Recognition of an NlpC/P60 domain-containing protein by an antibody Fv

The starting design was a 226-residue antibody Fv that gathered its CDR loops around one loop of the target, an NlpC/P60 domain-containing protein from Micromonosporaceae. The structures and binding outcomes described here were all computed, and none was measured.

Target sequence, possibly a single domain of the protein: MPADPPTAAQVLGVARRLHDVVYVWGGVSTYGIDCSGLVHLAWRRFGVRLPRDADDQARATTPLALGEERPGDLYFFARPGRGVHHIGFVSAYPGARRQMLHACYTRRRVIDEPLAGDRADTLVAVHRVSDGRVSALGAD

Starting design: VH: EVQLVESGGGLVQPGGSLRLSCAASEITISDDNMRWVRQAPGKGLEWVSDIFKIGAIHYADSVKGRFSISRDNSKNTMYLQMSDLRAEDTAVYYCARADPSKDVGASVWGQGTTVTVSS VL: DIQMTQSPASLSASVGDRVTISCQASQDIDEYLNWYQHKPGRAPKLLIFDASKLHTGVPSRFSGSGSGTHFTLTISSLQPEDIATYYCLQDYSYPLTFGGGTKVEIK

This is the structural model for those sequences.
Amino acid sequence: MPADPPTAAQVLGVARRLHDVVYVWGGVSTYGIDCSGLVHLAWRRFGVRLPRDADDQARATTPLALGEERPGDLYFFARPGRGVHHIGFVSAYPGARRQMLHACYTRRRVIDEPLAGDRADTLVAVHRVSDGRVSALGAD
Amino acid sequence: EVQLVESGGGLVQPGGSLRLSCAASEITISDDNMRWVRQAPGKGLEWVSDIFKIGAIHYADSVKGRFSISRDNSKNTMYLQMSDLRAEDTAVYYCARADPSKDVGASVWGQGTTVTVSS
Amino acid sequence: DIQMTQSPASLSASVGDRVTISCQASQDIDEYLNWYQHKPGRAPKLLIFDASKLHTGVPSRFSGSGSGTHFTLTISSLQPEDIATYYCLQDYSYPLTFGGGTKVEIK
């Protein structure tokens, strides 16, 4: 194979370079970025075009069992029965305390922090970007 | 008009199994978060389980390990598989759309199906 | 788990009376509080969601208020068809929890 597809860990590495970028609702740039924008931008740098919004990102990615997540996978958050309201990158290895790299409205920037309190309570899914192929996402 | 119709209730002995169905019309179950709620005789409402459109599933502690929620999108139907049934599982079981903010019409709860667990 | 304490457990009132039912959460649940009407032998009916938003088709005599830990459902002019048990439900965090219910009767 002439080149390997990006690993989730490589995509996470790119996303980590956006640490401290200011939170801007609707943002998808180094000047301002929101939760799903971070995921969209990081994967886009490897030619993988995930949908812009978190709900659609969930539909375009493969669900995993909780506890099977690895760095670069995606955490999804929602109030019970409601739509997904937040997303972030898994940033800790299995068996370690859960951590997430995400664009955080409360902290007003991209930050890597442990899942605690409300985030731990609203975690509803973990997904993996399968294959990383652009073919499912051409119409952003 | 949007409707949810539960079925599959009945009389079952302790330790037995039963599968409840929730058939939907005029909504697509795969596009909604769905919920089971029950009411035991003489008691209030009790949440049982949720299934998200993205696939996430949550259960009340009282049913974890014994109940399994699922859906068949080709039949537009949600299921609750109940195993190791106990007397305290006796109730009317309702299915419902979970997200109240997405309602565009009348309340979307089914009329319920009765499960009786008795020797 | 979030406990929902509903009061009163029952009440009797005359047609036309203003009725108020309260619901107390054991922790801050923001506005994630819904009110349901339930008549025996019938499906529960959503009245109010997100603490104060009237569900489509619900008569305007029903209103909800509150945020945080204390919430109320008000029926401004009780009608005979309002005989039912009313439940609050928090959908702030799992597990979902209902209040114990308030049975409303007409004198």

Residues are numbered sequentially along each chain, without an antibody numbering scheme. Binder residues carry the prefix VH or VL, and unprefixed residues belong to the target.

The central target loop ran from Ala78 to Val84. VH Asn33 hydrogen bonded to the backbone of Gly81 and Arg82, while VL Asp50 and VL Asp91 formed salt bridges with Arg82. VH Phe52, VL Tyr94 and VL Leu96 lay against Pro80, and the backbone of VL Tyr92 hydrogen bonded to Arg79. To one side, CDR-H2 reached a helix bearing Asp55, Ala58 and Arg59, and a strand bearing Val124. Each round altered the baseline, meaning the best design up to that point, and was judged against it.

The first round changed VH Phe52 to Leu in CDR-H2. The phenyl ring had rested against Ala78, Pro80, Gly81 and Val124. Predicted binding was weaker, and the baseline stood. Leucine kept only the Val124 contact, although VH His58 gained a hydrogen bond to the backbone of that residue. A branched aliphatic side chain probably could not cover the Pro80–Gly81 segment as a broad, flat ring did.

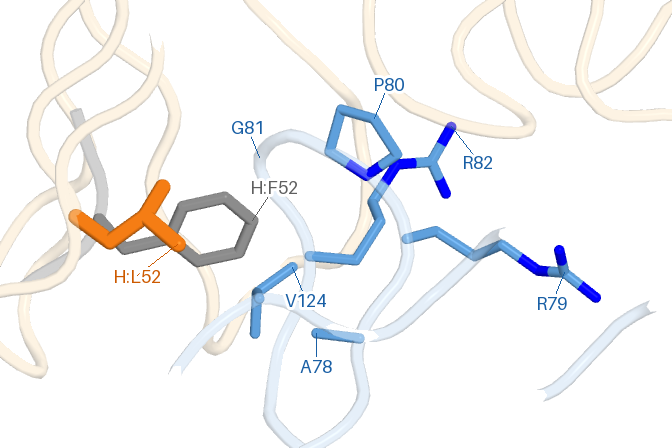
VH Phe52 to Leu beside Ala78, the Arg79–Arg82 segment and Val124, with the old side chain gray, the new one orange and target residues blue. Here and below, any dashes link polar atoms that lie close in one sampled model; some don't hold up in repeat predictions, and the text doesn't count them.

Round two combined VH Arg35 to Lys in CDR-H1 with VH Ser101 to Asn in CDR-H3. The arginine had only grazed Pro80 and Gly81, and the serine had brushed Arg82. The pair was predicted to be severely damaging and was dropped. No reliable binding arrangement emerged. Both changes were chemically conservative, and the faint original contacts explained neither the size of the loss nor which change caused it.

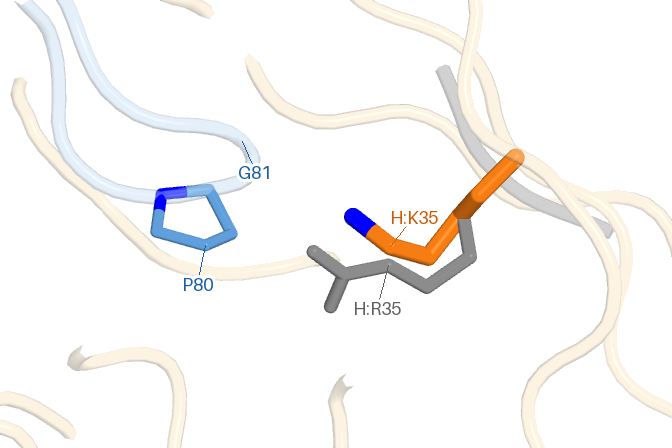
VH Arg35 to Lys, shown with Pro80 and Gly81.

Round three made two changes in CDR-L3, VL Asp91 to Val and VL Ser93 to Tyr. The aspartate had been paired with Arg82, whereas the serine had hardly reached Pro80. The modelled interaction got stronger, and both changes entered the baseline. VL Tyr93 hydrogen bonded to Asp118 and lay along Asp118, Asp121 and Thr122, a helical patch outside the original footprint. VL Val91 made only glancing contact with Arg79 and Pro80, but VH Asp99 took up a salt bridge to Arg82. The added surface and the replacement ion pair plausibly outweighed the lost bridge, though the two changes were not tested separately.

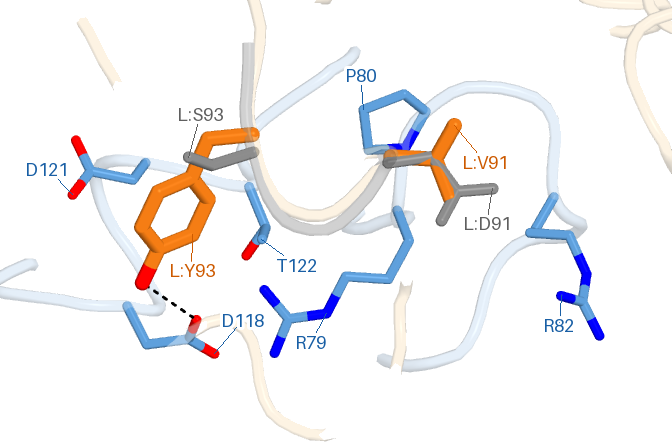
VL Ser93 to Tyr and VL Asp91 to Val, with Arg79, Pro80, Arg82, Asp118, Asp121 and Thr122.

In round four the change was VL Tyr94 to Lys, at a CDR-L3 position whose ring sat against Pro80. Predicted binding was sharply reduced, so the tyrosine stayed. The complex could no longer be placed with confidence. Aromatic faces associate well with proline rings, and a flexible, charged chain was presumably a poor substitute, particularly beside a loop already carrying two arginines.

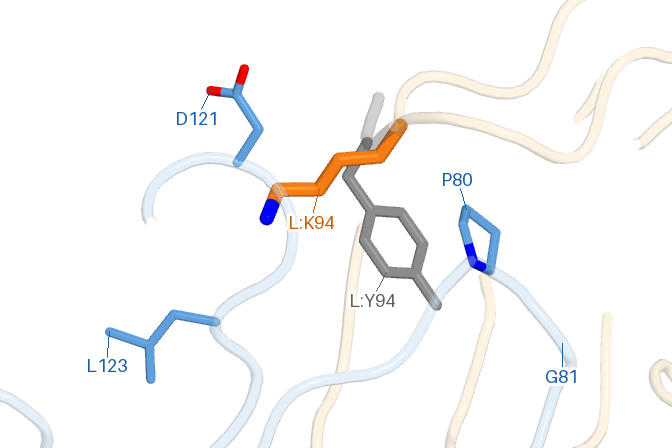
VL Tyr94 to Lys near Pro80, Gly81, Asp121 and Leu123.

Round five changed VH His58 to Phe in CDR-H2, where the histidine had made marginal contact with Val124. The predicted effect was positive, and the change was carried forward. The new ring settled against Val124, and VH Phe52 gained contact with Pro80. Replacing a polar imidazole with a slightly larger hydrocarbon ring likely gave the valine a better-matched partner. As the only change in its round, it could be credited with the gain.

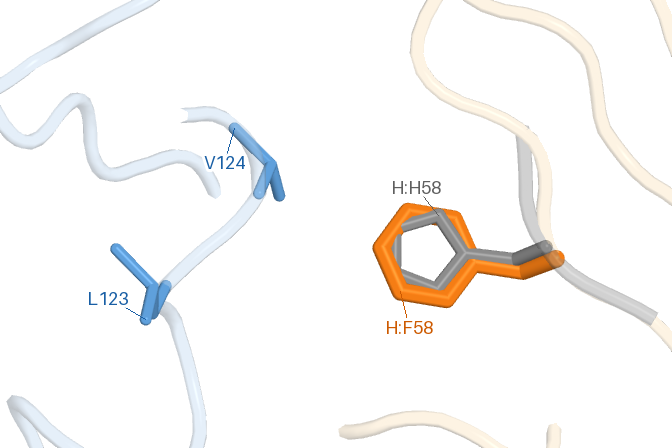
VH His58 to Phe beside Leu123 and Val124.

Round six tried VH Ile54 to Tyr in the same CDR. The isoleucine had leaned on Ala58 in the target helix. The modelled interaction got weaker, and the isoleucine was retained. Tyrosine touched more of the target, reaching Val84, Val124, Ala125 and His127 as well as Ala58, and VH Asp99 gained contact with Arg82. These contacts did not account for the loss. Crowding or partial burial of the hydroxyl may have cost more than the extra surface returned.

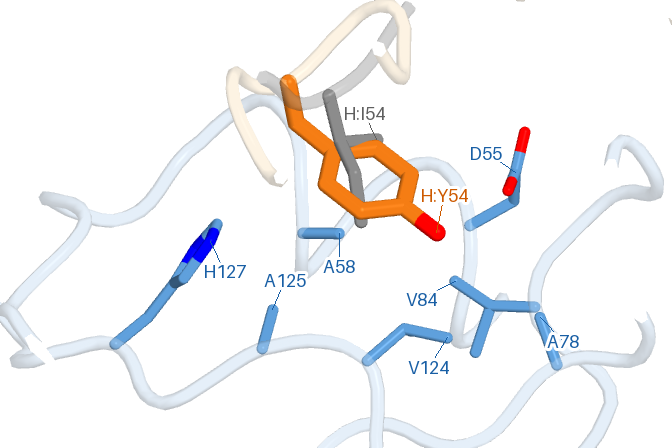
VH Ile54 to Tyr among Asp55, Ala58, Ala78, Val84, Val124, Ala125 and His127.

Round seven paired VH Asp50 to Phe in CDR-H2 with VH Ala98 to Asp in CDR-H3. Both original residues had been barely within reach of Gly81, and the aspartate also skirted Pro80. Predicted binding was much weaker, and neither change was kept. VH Phe50 pressed against Gly81, VH Asp98 remained peripheral, and VL Tyr32 gained contact with Arg82. VH Asn33, however, lost its contact with Gly81 and both backbone hydrogen bonds. The new bulk or the relocated charge probably disturbed this close polar fit.

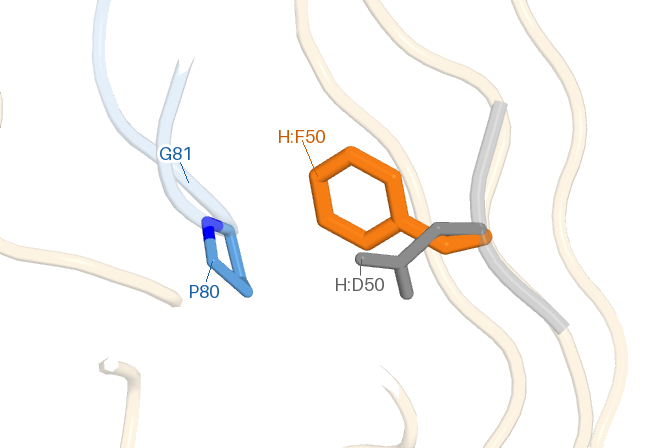
VH Asp50 to Phe next to Pro80 and Gly81.

Round eight changed VH Phe52 to Asp, replacing a ring that in this baseline covered Pro80 and Gly81. The predicted effect was strongly negative, leaving the baseline as it was. The aspartate found no stable partner. The hydrogen bonds from VH Asn33 to Arg82 and from VL Tyr92 to Arg79 also disappeared, as did the salt bridge of VH Asp99. Together with the milder loss for leucine, this suggested that the position needed nonpolar character and preferably a ring, which helped seat the loop for its other partners.

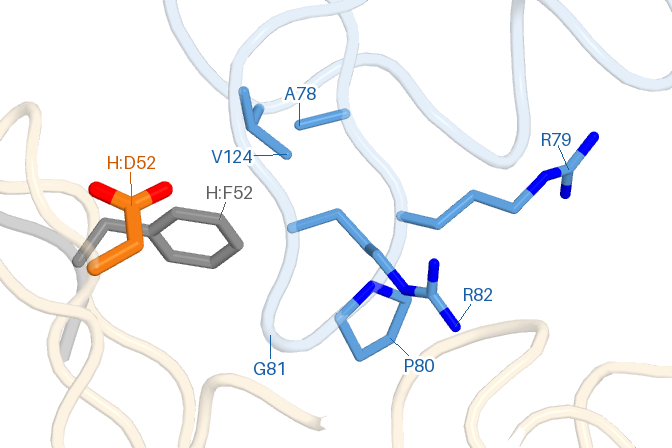
VH Phe52 to Asp, shown with Ala78, Arg79, Pro80, Gly81, Arg82 and Val124.

Round nine combined VH Asp50 to Leu with VL Val91 to Trp. The aspartate had been at the fringe of Pro80 and Gly81, and the valine at the fringe of Arg79 and Pro80. Predicted binding fell steeply, and the pair was discarded. The model gave no dependable placement for the complex. Tryptophan may have taken space needed by the target loop, or the VH aspartate may have had a structural role. Both rounds that made VH Asp50 hydrophobic fared badly, but each included a second change.

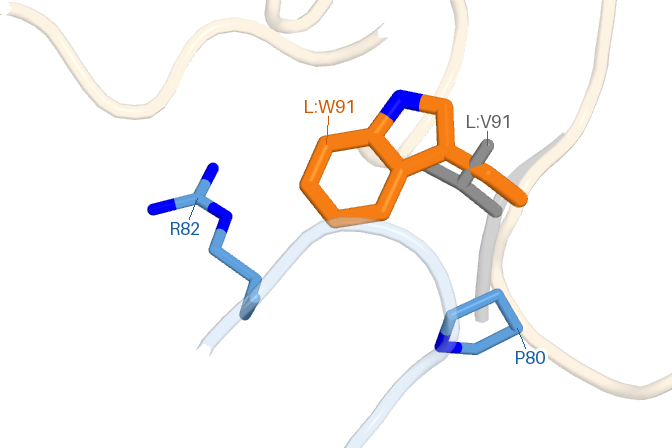
VL Val91 to Trp beside Pro80 and Arg82.

In round ten, VL Tyr94 to Val replaced a residue that both lay against Pro80 and hydrogen bonded to the Gly81 backbone. The change was predicted to be highly damaging and was not adopted. Valine scarcely reached Pro80, and the Fv shifted on the target. The hydrogen bond from VH Asn33 to Gly81 was lost, along with the salt bridges from VH Lys53 to Asp55 and from VH Asp99 to Arg82. Hydrophobicity alone seemed insufficient without the length and hydroxyl of tyrosine.

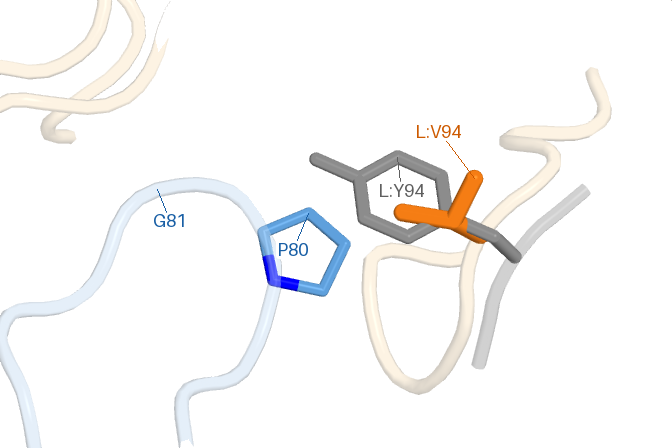
VL Tyr94 to Val with Pro80 and Gly81.

Round eleven made the changes VH Pro100 to Ser and VL Tyr93 to Lys. The CDR-H3 proline had flanked Arg82, and the tyrosine had spanned Asp118, Asp121 and Thr122, hydrogen bonding to the first. Predicted binding was reduced, so both original residues remained. VL Lys93 formed a salt bridge with Asp121 but engaged neither of the other two. VH Ser100 made no lasting contact, although VH Asp99 moved against Arg82. The new ion pair apparently did not repay the combined loss of the aromatic surface and the rigid proline.

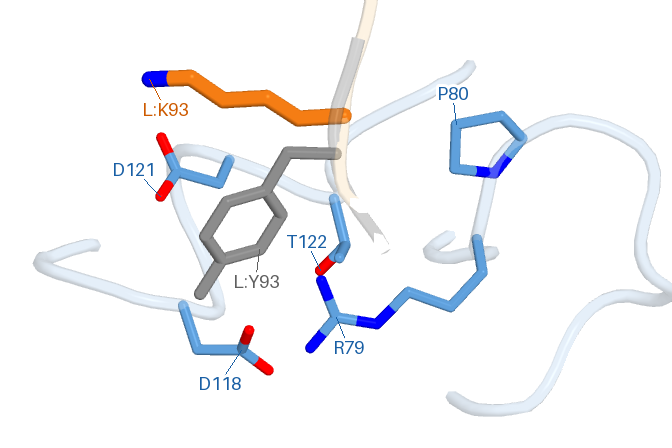
VL Tyr93 to Lys, with Arg79, Pro80, Asp118, Asp121 and Thr122.

Round twelve changed VL Val91 to Asp, its starting identity, and VL Leu96 to Val. The valine had been loosely adjacent to Arg79 and Pro80, and the leucine had contacted Pro80. The combination was predicted to be advantageous and became the baseline. VL Asp91 regained its salt bridge with Arg82, and the smaller VL Val96 still met Pro80. VH Asp99 exchanged its own bridge for a close contact with Arg82, against which VL Tyr32 also settled. The restored ion pair was a plausible source of the gain, though a contribution from VL Val96 could not be excluded. The result also suggested that round three had owed more to its tyrosine than to its valine.

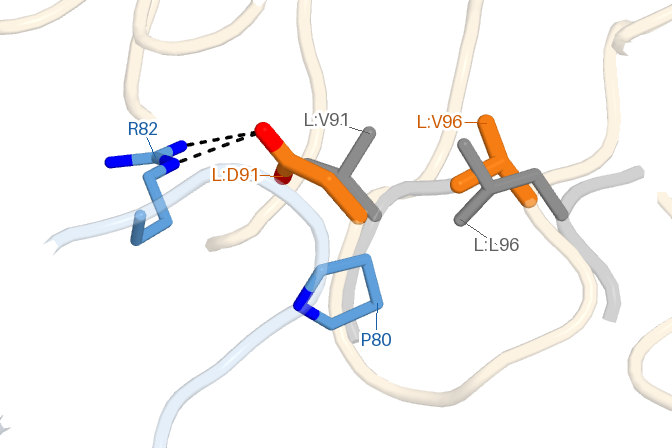
VL Val91 to Asp and VL Leu96 to Val beside Pro80 and Arg82.

Round thirteen tested VH Arg35 to Phe with VH Lys53 to Trp. The arginine had lightly touched Pro80 and Gly81. The CDR-H2 lysine had formed a salt bridge with Asp55, while lying near the like charge of Arg59. The predicted effect was negative, and the baseline was kept. Tryptophan spread over Asp55, Ala58, Arg59 and Val84, whereas VH Phe35 only grazed Gly81. Some neighbors gained contacts, including VH Ile54 with Ala125, but VH Asn33 lost its hydrogen bond to Arg82 and VH Phe52 left Gly81. Broader coverage and relief of the charge repulsion seemingly failed to offset the lost salt bridge and a looser hold on the loop.

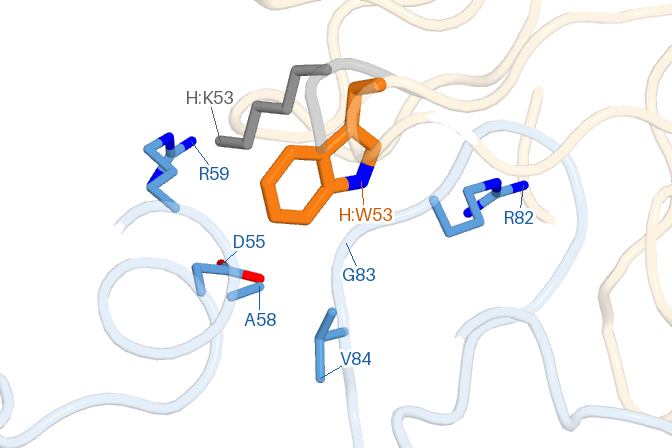
VH Lys53 to Trp among Asp55, Ala58, Arg59, Arg82, Gly83 and Val84.

Round fourteen joined VH Asn33 to Arg with VH Ser101 to Ala. The CDR-H1 asparagine had sat against Gly81 and hydrogen bonded to the backbone of Gly81 and Arg82, while the serine had been marginal to Arg82. The modelled interaction became far weaker, and both changes were rejected. VH Arg33 touched both target residues but kept only the bond to Gly81, and VH Ala101 had no consistent contact. VH Asp103 engaged Arg82, yet VH Phe52 and VH Ala98 lost Gly81, and VH Lys53 lost its salt bridge. A long cation beside Arg82 probably fitted less well than a compact amide, although the alanine's share was unknown.

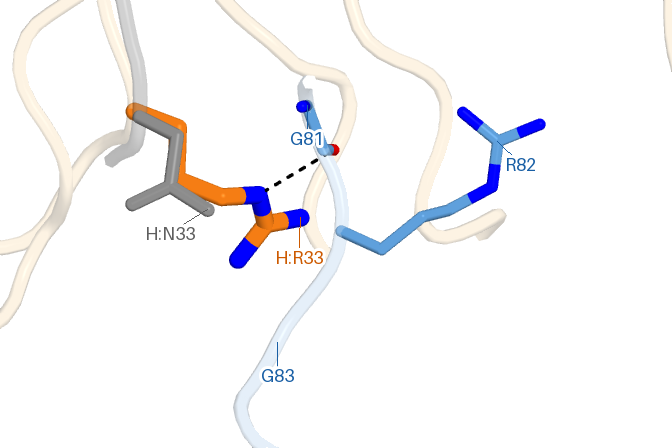
VH Asn33 to Arg next to Gly81, Arg82 and Gly83.

Round fifteen changed VL Asp50 to Asn in CDR-L2, removing a carboxylate that had been paired with Arg82. Predicted binding was essentially unchanged, and the baseline kept its aspartate. The asparagine hydrogen bonded to Arg82, and VH Asp103 added a salt bridge and a backbone hydrogen bond to the same residue. VH Ala98, VH Asp99 and VH Pro100 lost their close contacts with the loop. Arg82 thus appeared able to trade one acidic partner for another at little net cost.

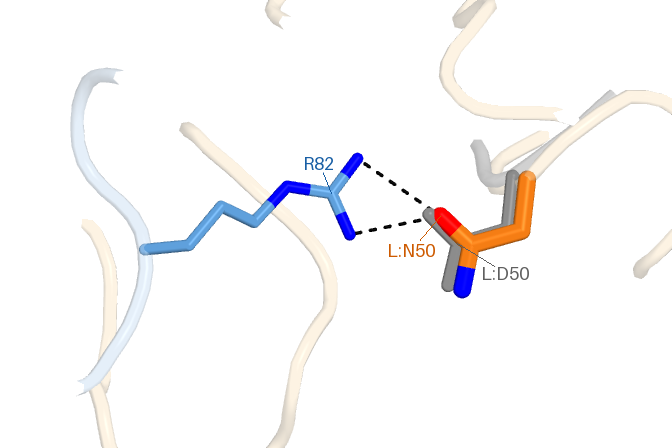
VL Asp50 to Asn beside Arg82.

Round sixteen made adjacent changes in CDR-H3, VH Ala98 to Gly and VH Asp99 to Asn. The alanine had rested against Gly81 and the aspartate against Arg82. The pair was predicted to be tolerated, with no clear gain, and was not carried forward. Glycine retained only a slight contact, while asparagine lay against Arg82 as before. The charge was probably dispensable because, in this baseline, the two VL aspartates supplied the salt bridges.

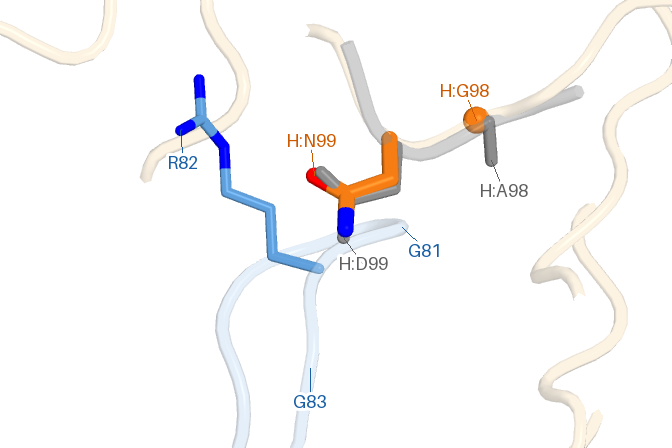
VH Asp99 to Asn and VH Ala98 to Gly, with Gly81, Arg82 and Gly83.

Round seventeen changed VL Tyr94 to Thr, again replacing the ring against Pro80 and the hydrogen bond to the Gly81 backbone. Predicted binding was greatly reduced, and the tyrosine remained. Threonine made only a faint contact with Pro80 and no bond to Gly81, while VH Phe52 picked up Val124. Its hydroxyl presumably sat too close to the main chain to reach. Lysine, valine and threonine each lacked the tyrosine's combination of a flat ring and a distant hydroxyl.

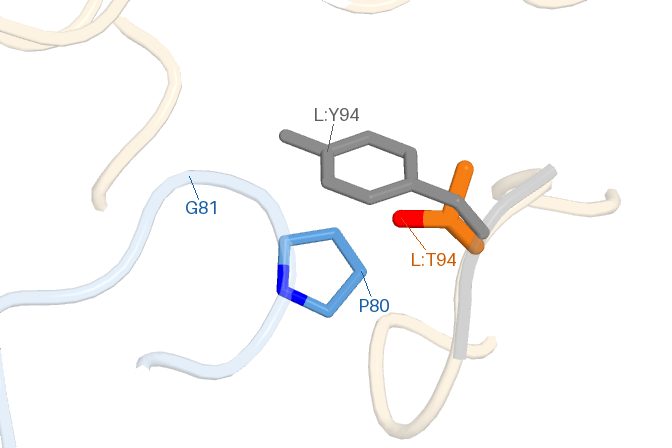
VL Tyr94 to Thr, shown with Pro80 and Gly81.

The best design overall was the one from round twelve. It differed from the start by VH His58 to Phe, VL Ser93 to Tyr and VL Leu96 to Val. Its predicted binding was much stronger than that of the starting design, and its interface was modelled with confidence.

Final design: VH: EVQLVESGGGLVQPGGSLRLSCAASEITISDDNMRWVRQAPGKGLEWVSDIFKIGAIFYADSVKGRFSISRDNSKNTMYLQMSDLRAEDTAVYYCARADPSKDVGASVWGQGTTVTVSS VL: DIQMTQSPASLSASVGDRVTISCQASQDIDEYLNWYQHKPGRAPKLLIFDASKLHTGVPSRFSGSGSGTHFTLTISSLQPEDIATYYCLQDYYYPVTFGGGTKVEIK

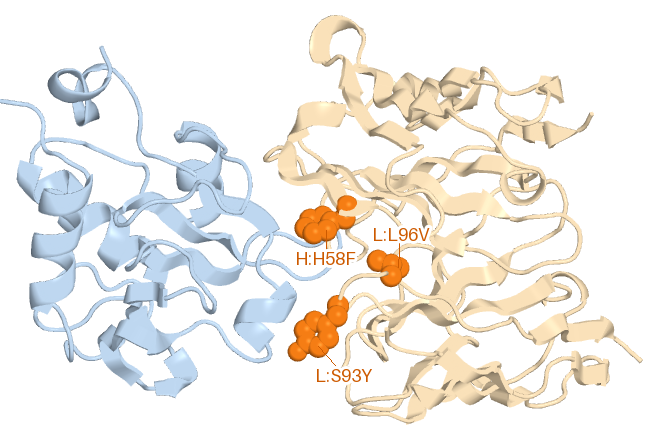
The whole final complex, with the target pale blue, the binder pale orange and side chains that differ from the start as orange spheres.

The predictions favored a binder that held the Arg79–Arg82 loop closely. The clearest needs were a tyrosine at VL 94, against Pro80 and bonded to Gly81, and an aromatic ring at VH 52. Changes made in pairs also pointed to a compact amide at VH 33 for the loop backbone and an aspartate at VL 91 for Arg82. Asparagine could stand in at VL 50 or VH 99, and valine sufficed at VL 96. Around this core, the predictions favored phenylalanine at VH 58 over Val124 and, less directly, tyrosine at VL 93 along the Asp118 helix and lysine at VH 53 opposite Asp55.

They disfavored nonaromatic replacements at VH 52 and VL 94, and tyrosine in place of VH Ile54. Combinations that altered VH Arg35, VH Asp50 or VH Ser101, or put tryptophan at VL 91, also fared poorly, so a faint contact was no guarantee of a free position. Added surface was predicted to help most when the hold on the central loop survived.